The target was UPF0235 protein CBW21_02590.

Target sequence: MKPWLSCHDGHVRLTLHVQPGAKKTEAAGEHGECLKLRLAAPPVDGKANAALLAWLADRFGVAKRDVELLSGDKSRHKVVRIACGLDAAEALDRLGFH

Starting nanobody, numbered sequentially along the chain: DVQLVESGGGLVQPGGSLRLSCAASGFTFDDYLMGWFRQAPGKEREFIGSINLGSGDIFYAVSEKGRFTISRDNSKNTLYLQMNSLRPEDTAVYYCAAISLDDESFSFKYWGQGTLVTVSS

In silico complex, binder last:
Amino acid sequence: MKPWLSCHDGHVRLTLHVQPGAKKTEAAGEHGECLKLRLAAPPVDGKANAALLAWLADRFGVAKRDVELLSGDKSRHKVVRIACGLDAAEALDRLGFH
Amino acid sequence: DVQLVESGGGLVQPGGSLRLSCAASGFTFDDYLMGWFRQAPGKEREFIGSINLGSGDIFYAVSEKGRFTISRDNSKNTLYLQMNSLRPEDTAVYYCAAISLDDESFSFKYWGQGTLVTVSS
Repeated sequence: MKPWLSCHDGHVRLTLHVQPGAKKTEAAGEHGECLKLRLAAPPVDGKANAALLAWLADRFGVAKRDVELLSGDKSRHKVVRIACGLDAAEALDRLGFH
Repeated sequence: DVQLVESGGGLVQPGGSLRLSCAASGFTFDDYLMGWFRQAPGKEREFIGSINLGSGDIFYAVSEKGRFTISRDNSKNTLYLQMNSLRPEDTAVYYCAAISLDDESFSFKYWGQGTLVTVSS
């Protein structure tokens, strides 16, 4: 059980610590109680947020509109909700945890 | 205190080259993400590229199209922007920016005063 992952009512919720300016986007362990995510996008306005949501949509195989930033618009600490029917094990697999 | 000072701006003809410098002080260089921005008159500030000084990873804005190169000189705590094939559209004030890799803010926090680049048509 991960403190940064919950699955409820057809949604997956992730609590992330997002580090922008990376060469590629990848999960990079944990930062406190958050999943640490390195993001291949500059920390500029809303462009990094858009890149994050698009990457998550791709990893989870959903449309971009199915990925919503719930909090953290201007913070590295972010909460994201993904409309998908995955359980915790499936969500972990999509993030590269096996 | 974090200080960023840009230099190297000036007047250049279309097709020319220019190298900008950003002298950084007041922090441990390897603990920071640094970037280059520009702002043309009447336009919003535009991202050019960034470098993670800890990992050495460099990221360029898609619009840059390979004309600009970011580099650094570790012995001088200085970041460079090499600009080639300059066009009148590149006329802008160029800014250096920084944020600690440990900062909770998602946006660059520290900014230089800028250096003006004018590309005459």

All structures and outcomes described here were computed, and none was measured in an assay.

Round 1 introduced S105N/S107T into CDR3 of the starting nanobody, the first parent sequence. That design could not be placed reliably on the target, so neither serine had known contacts. The pair was predicted to make a looser binder than the parent sequence and was dropped. The variant's placement was also uncertain, leaving no contacts to explain the result.

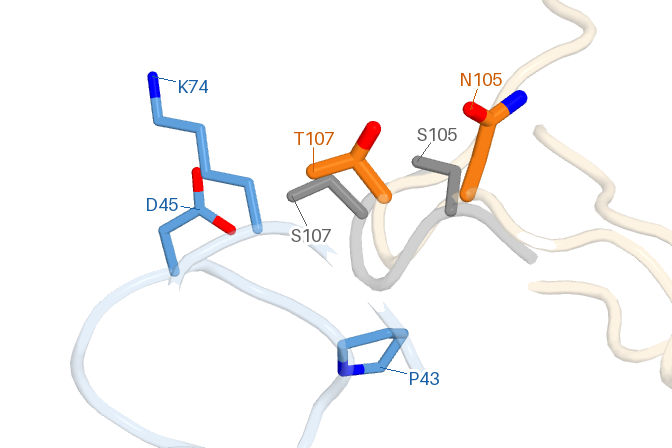
S105N/S107T near target P43, D45 and K74, with old side chains in gray, new ones in orange and target residues in blue. The close-ups each come from a single predicted structure, whose polar contacts are dashed; the discussion ignores those that don't recur across predictions.

Round 2 tested D57N/E104D, which removed a charge in CDR2 and shortened an acidic side chain in CDR3, again at positions without known contacts. The pair was predicted to enhance affinity and entered the parent sequence. The nanobody now had a defined placement: its N57 hydrogen-bonded to the backbone of target A22 and lay against target K23, while its D104 formed a backbone-to-backbone hydrogen bond with target R76. A neutral amide can donate a hydrogen bond where aspartate cannot, which may have suited this target loop, but neither mutation was tested alone.

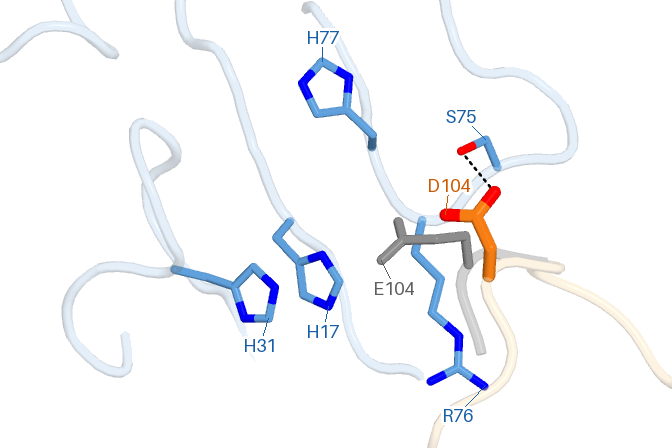
E104D near target H17, H31, S75, R76 and H77.

Round 3 made L101R in CDR3, where the leucine had rested against target Q19 and shared a backbone hydrogen bond with target R76. The predicted interface was better than that of the parent sequence, and the mutation was carried forward. Arginine kept the hydrogen bond and lost the Q19 contact, while binder N57 gained a hydrogen bond to the backbone of target G21. A polar side chain may have suited this position better, perhaps letting the binder settle slightly differently.

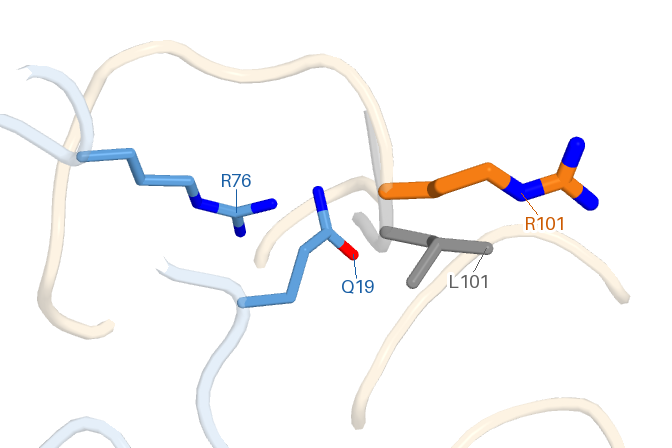
L101R beside target Q19 and R76.

Round 4 examined D103W, at a CDR3 aspartate linked to target R76 by a backbone hydrogen bond. Against the parent sequence, the computed result was far worse, and the mutation was discarded. The variant had no reliable placement. The bulky indole, or the loss of a small acid well suited to turns, may have disturbed the loop around R76.

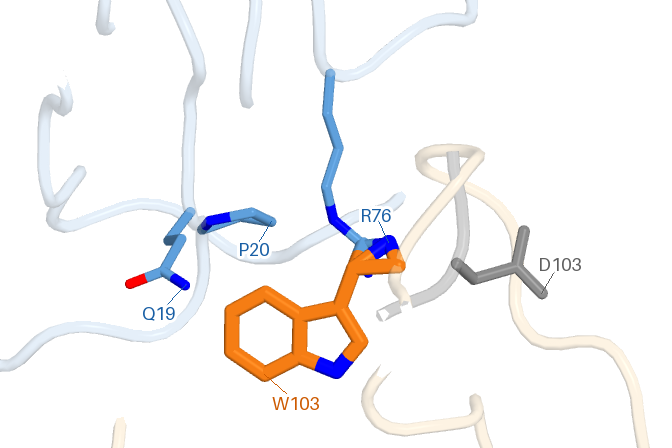
D103W with target Q19, P20 and R76.

Round 5 introduced S100Y at another CDR3 residue that shared a backbone hydrogen bond with target R76. The mutation was expected to loosen binding relative to the parent sequence and was not kept. The hydrogen bond persisted, and binder F59 even gained a contact with target A22, so the contacts did not account for the decline.

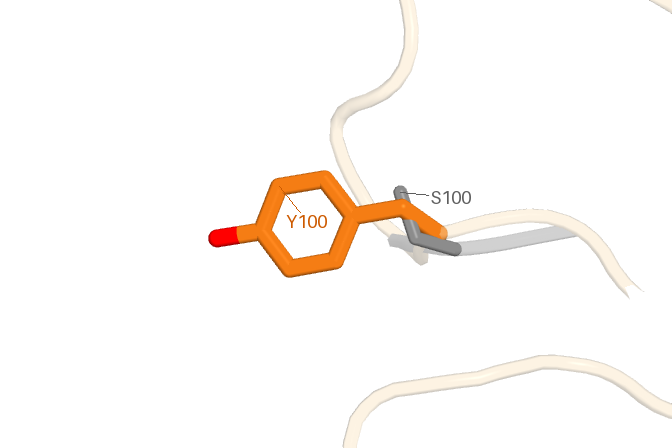
S100Y, with no target residue near enough to be drawn.

Round 6 combined N57D/F106A. In CDR2, N57 had hydrogen-bonded to the backbone of target G21 and A22 and touched K23. In CDR3, F106 had contacted target V18, P20, L39, A48, N49, K74, S75, R76 and K78, with a backbone-to-backbone hydrogen bond to K74. The pair was predicted to reduce affinity sharply and was rejected. No dependable binding geometry remained. Restoring the charge at 57, removing the ring at 106, or both could have been responsible.

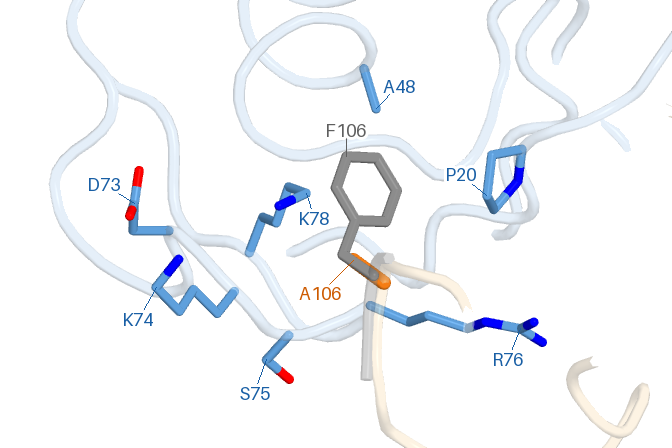
F106A among target P20, A48, D73, K74, S75, R76 and K78.

Round 7 tested F108Y in CDR3, where the phenylalanine had lain against target P43 and hydrogen-bonded to it, backbone to backbone. The modelled interface was far worse than that of the parent sequence, so F108 stayed. The variant could not be positioned with confidence. Tyrosine adds only a hydroxyl, which suggested that this nonpolar patch offered it little room or no polar partner.

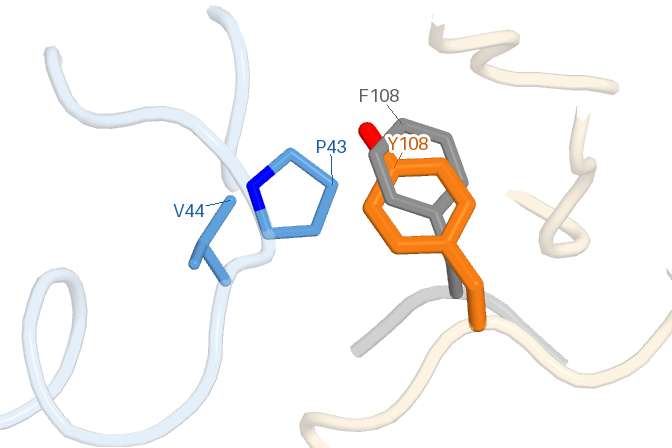
F108Y laid onto the earlier design's pose, near target P43 and V44.

Round 8 made R101K, exchanging one basic residue for another at a CDR3 position whose contact was a backbone hydrogen bond to target R76. The variant and the parent sequence were computed to be about equivalent, and arginine was retained. Lysine preserved the bond, and binder N57 gained a packing contact with target A22. The guanidinium group therefore seemed dispensable, with either long, positively charged side chain serving.

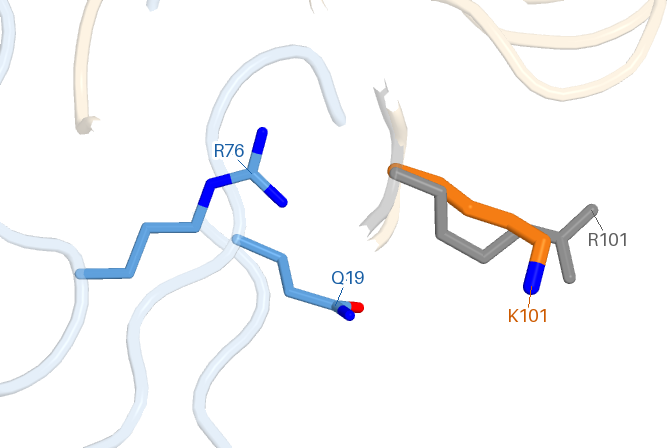
R101K beside target Q19 and R76.

Round 9 introduced D104M/F106Y into CDR3. D104 had paired its backbone with that of target R76, while F106 had done so with target K74 and contacted a broad patch including P20, A48 and K78. The pair was predicted to make a much looser binder than the parent sequence and was dropped. The complex was no longer well defined. Methionine may have altered the turn, or the added hydroxyl may have fitted poorly, but the effects could not be separated.

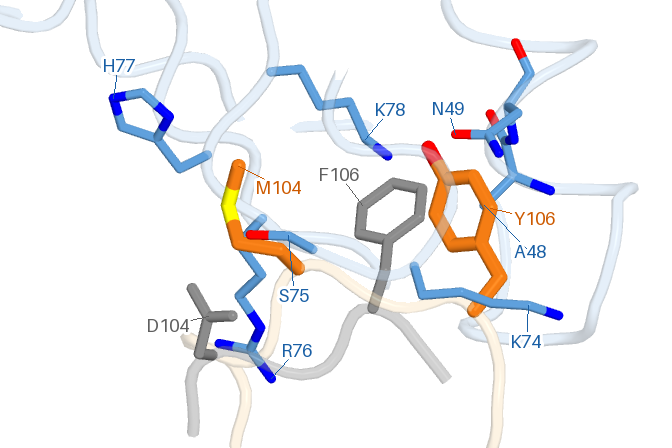
D104M/F106Y laid onto the earlier design's pose, near target A48, N49 and K74 to K78.

Round 10 examined F59K in CDR2, where the ring had packed against target G21, A40, A41 and P42. The mutation was predicted to be strongly affinity-reducing and was discarded. No trustworthy placement emerged. Glycine, alanine and proline present a largely nonpolar surface, which a flat ring probably covered better than a flexible, charged chain.

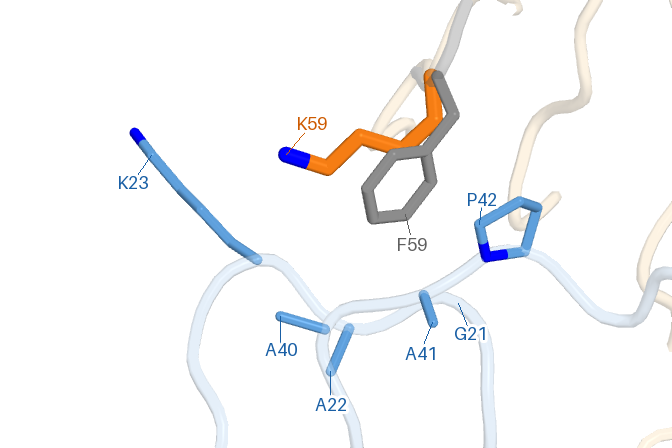
F59K laid onto the earlier design's pose, near target G21 to K23 and A40 to P42.

Round 11 tested N52T in CDR2. The asparagine had touched target G21 and hydrogen-bonded to its backbone. The predicted interface was far poorer than that of the parent sequence, and N52 remained. The variant's position on the target was uncertain. Although polar, threonine is shorter and branches close to the main chain, so it may have been unable to reproduce the amide's hydrogen bond.

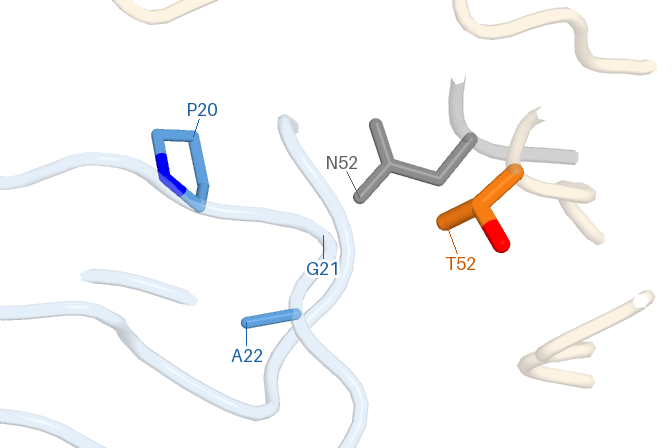
N52T beside target P20, G21 and A22.

Round 12 combined F59Y/D104Y. F59 had covered target G21 and A40 to P42, and D104 had formed a main-chain hydrogen bond with target R76. Compared with the parent sequence, the pair was computed to be much worse and was set aside. There was no reliable complex to inspect. A hydroxyl on the CDR2 ring or a bulky residue in the CDR3 turn could each have interfered, and this round did not distinguish them.

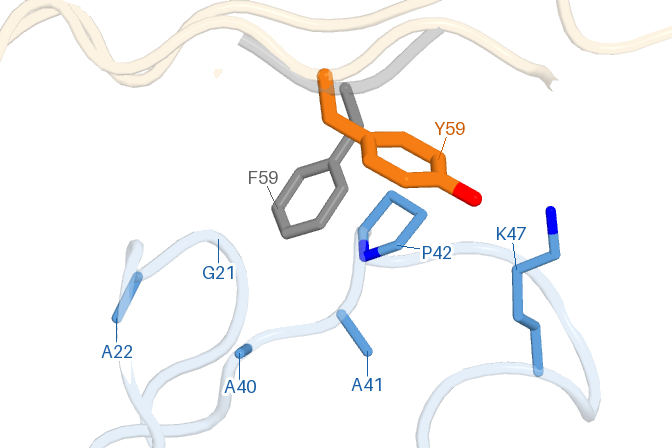
F59Y laid onto the earlier design's pose, near target G21, A22, A40 to P42 and K47.

Round 13 made S50E at a CDR2 serine that had only grazed target P42. The mutation was expected to leave binding far looser than that of the parent sequence and was rejected. The nanobody lost its defined placement. Glutamate probably brought too much bulk, and possibly an unpaired charge, into a narrow space beside the proline.

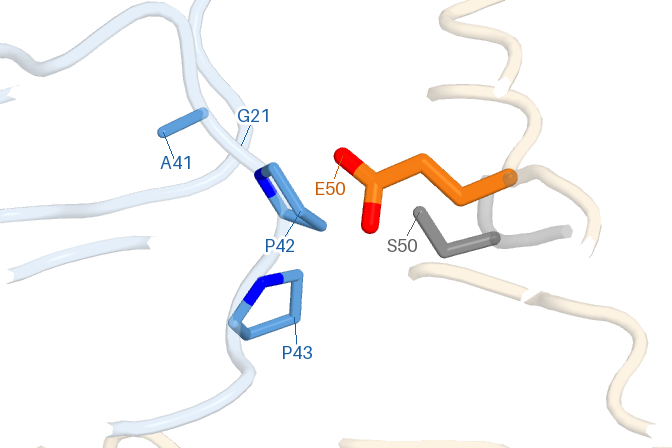
S50E near target G21, A41, P42 and P43.

Round 14 introduced N52R, replacing the amide that had lain against target G21 and bonded to its backbone. The prediction was a large loss of affinity, and the mutation was not adopted. No contacts could be assigned with confidence. Since a shorter and a longer polar residue had both fared badly, the reach and geometry of asparagine seemed to matter more than polarity alone.

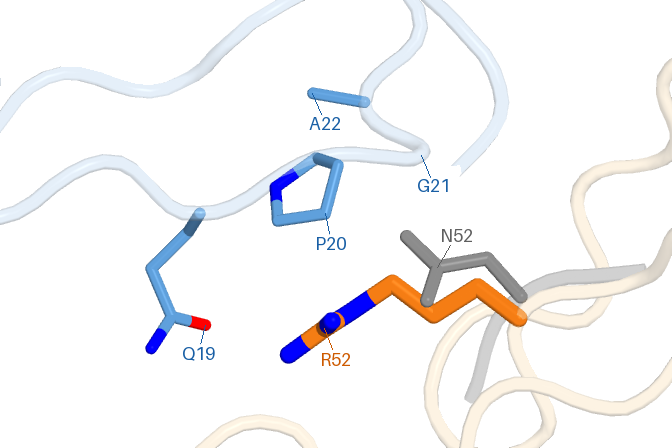
N52R laid onto the earlier design's pose, near target Q19 to A22.

Round 15 tested S50M, again replacing the serine in marginal contact with target P42. The modelled interface was much worse than that of the parent sequence, so serine was kept. The variant could not be placed reliably. Methionine is uncharged, which made size, or loss of the serine hydroxyl, a likelier shared explanation for the two results at this position than charge.

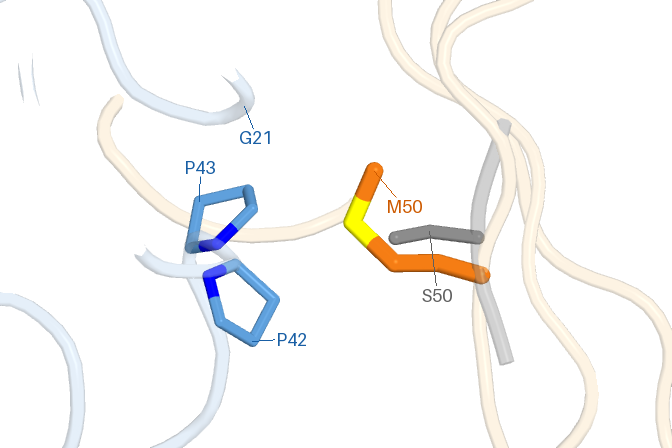
S50M near target G21, P42 and P43.

Round 16 examined F59Y alone, adding a hydroxyl to the ring that had rested on target G21, A40, A41 and P42. Against the parent sequence, the computed outcome was far worse, and the mutation was dropped. The binding geometry was again unresolved. This mutation alone could thus have explained round 12, leaving the effect of D104Y unknown. Together with F59K, it suggested that the site tolerated neither extra length nor a polar tip.

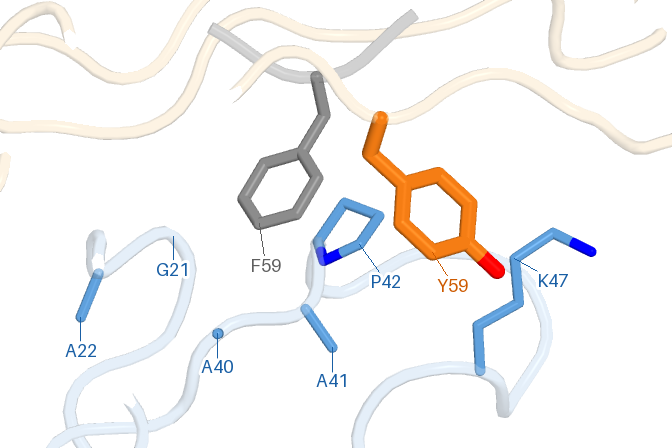
F59Y near target G21, A22, A40 to P42 and K47.

Round 17 made F106D in CDR3. The phenylalanine had contacted target V18, P20, L39, A48, N49, K74 to R76 and K78, and had paired its backbone with that of K74. The mutation was predicted to make a tighter binder than the parent sequence and was carried forward. Aspartate gave up much of the packing but still touched target A48 and K74, kept the backbone bond and formed a salt bridge with target K78. Binder S107 exchanged its hydrogen bond to target D45 for one to that residue's backbone, and binder F108 gained a contact with target V44. Charge pairing with this basic patch, along with the neighboring adjustments, probably outweighed the loss of the ring.

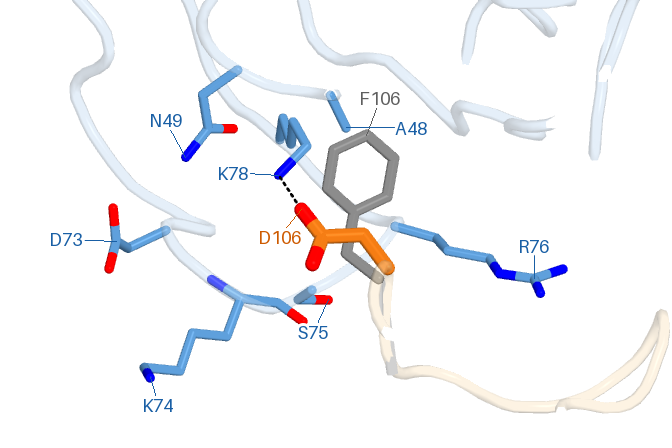
F106D among target A48, N49, D73 to R76 and K78.

Round 18 introduced I99E/D103N into CDR3. I99 had packed against target P43, and D103 had shared a backbone hydrogen bond with target R76. The pair was predicted to reduce affinity greatly and was discarded. No dependable placement remained. A carboxylate against the nonpolar proline, or the removal of a negative charge near the arginine, may have been costly, but neither mutation was isolated.

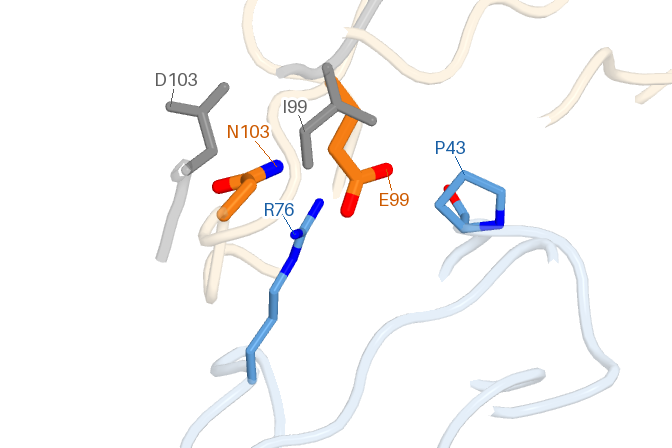
I99E/D103N laid onto the earlier design's pose, near target P43 and R76.

The best design was that of round 17, carrying D57N/L101R/E104D/F106D. It was predicted to bind far better than the starting nanobody, and its interface was modelled with confidence.

Final sequence: DVQLVESGGGLVQPGGSLRLSCAASGFTFDDYLMGWFRQAPGKEREFIGSINLGSGNIFYAVSEKGRFTISRDNSKNTLYLQMNSLRPEDTAVYYCAAISRDDDSDSFKYWGQGTLVTVSS

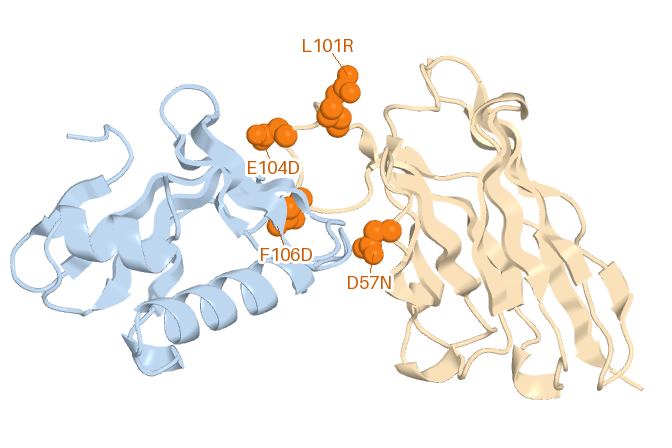
The whole final complex, with the target in pale blue, the binder in pale orange and the side chains that differ from the start as orange spheres.

Overall, the predictions favored a binder that matched three surfaces of this target. At the basic stretch from target K74 to K78, they favored a polar CDR3, in which S100, R101, D103, D104 and S105 made backbone hydrogen bonds with target R76 and D106 paired with target K78. Aspartate was preferred to phenylalanine at binder position 106 despite its smaller footprint, and arginine or lysine suited position 101. At the target loop from G21 to K23, they favored asparagines that could hydrogen-bond to the backbone, at binder positions 52 and 57, although N57 was only shown to help together with D104. Over target A40 to V44, they favored nonpolar side chains, notably phenylalanine at binder positions 59 and 108. Binder L33, F47 and I99 also packed there, but were not tested individually.

The predictions disfavored a polar group on that nonpolar surface, even a tyrosine hydroxyl at binder position 59 or 108. They also argued against enlarging binder S50, exchanging N52 for a shorter or longer residue, and placing bulky aromatics at positions 100 or 103 in the loop that engaged target R76.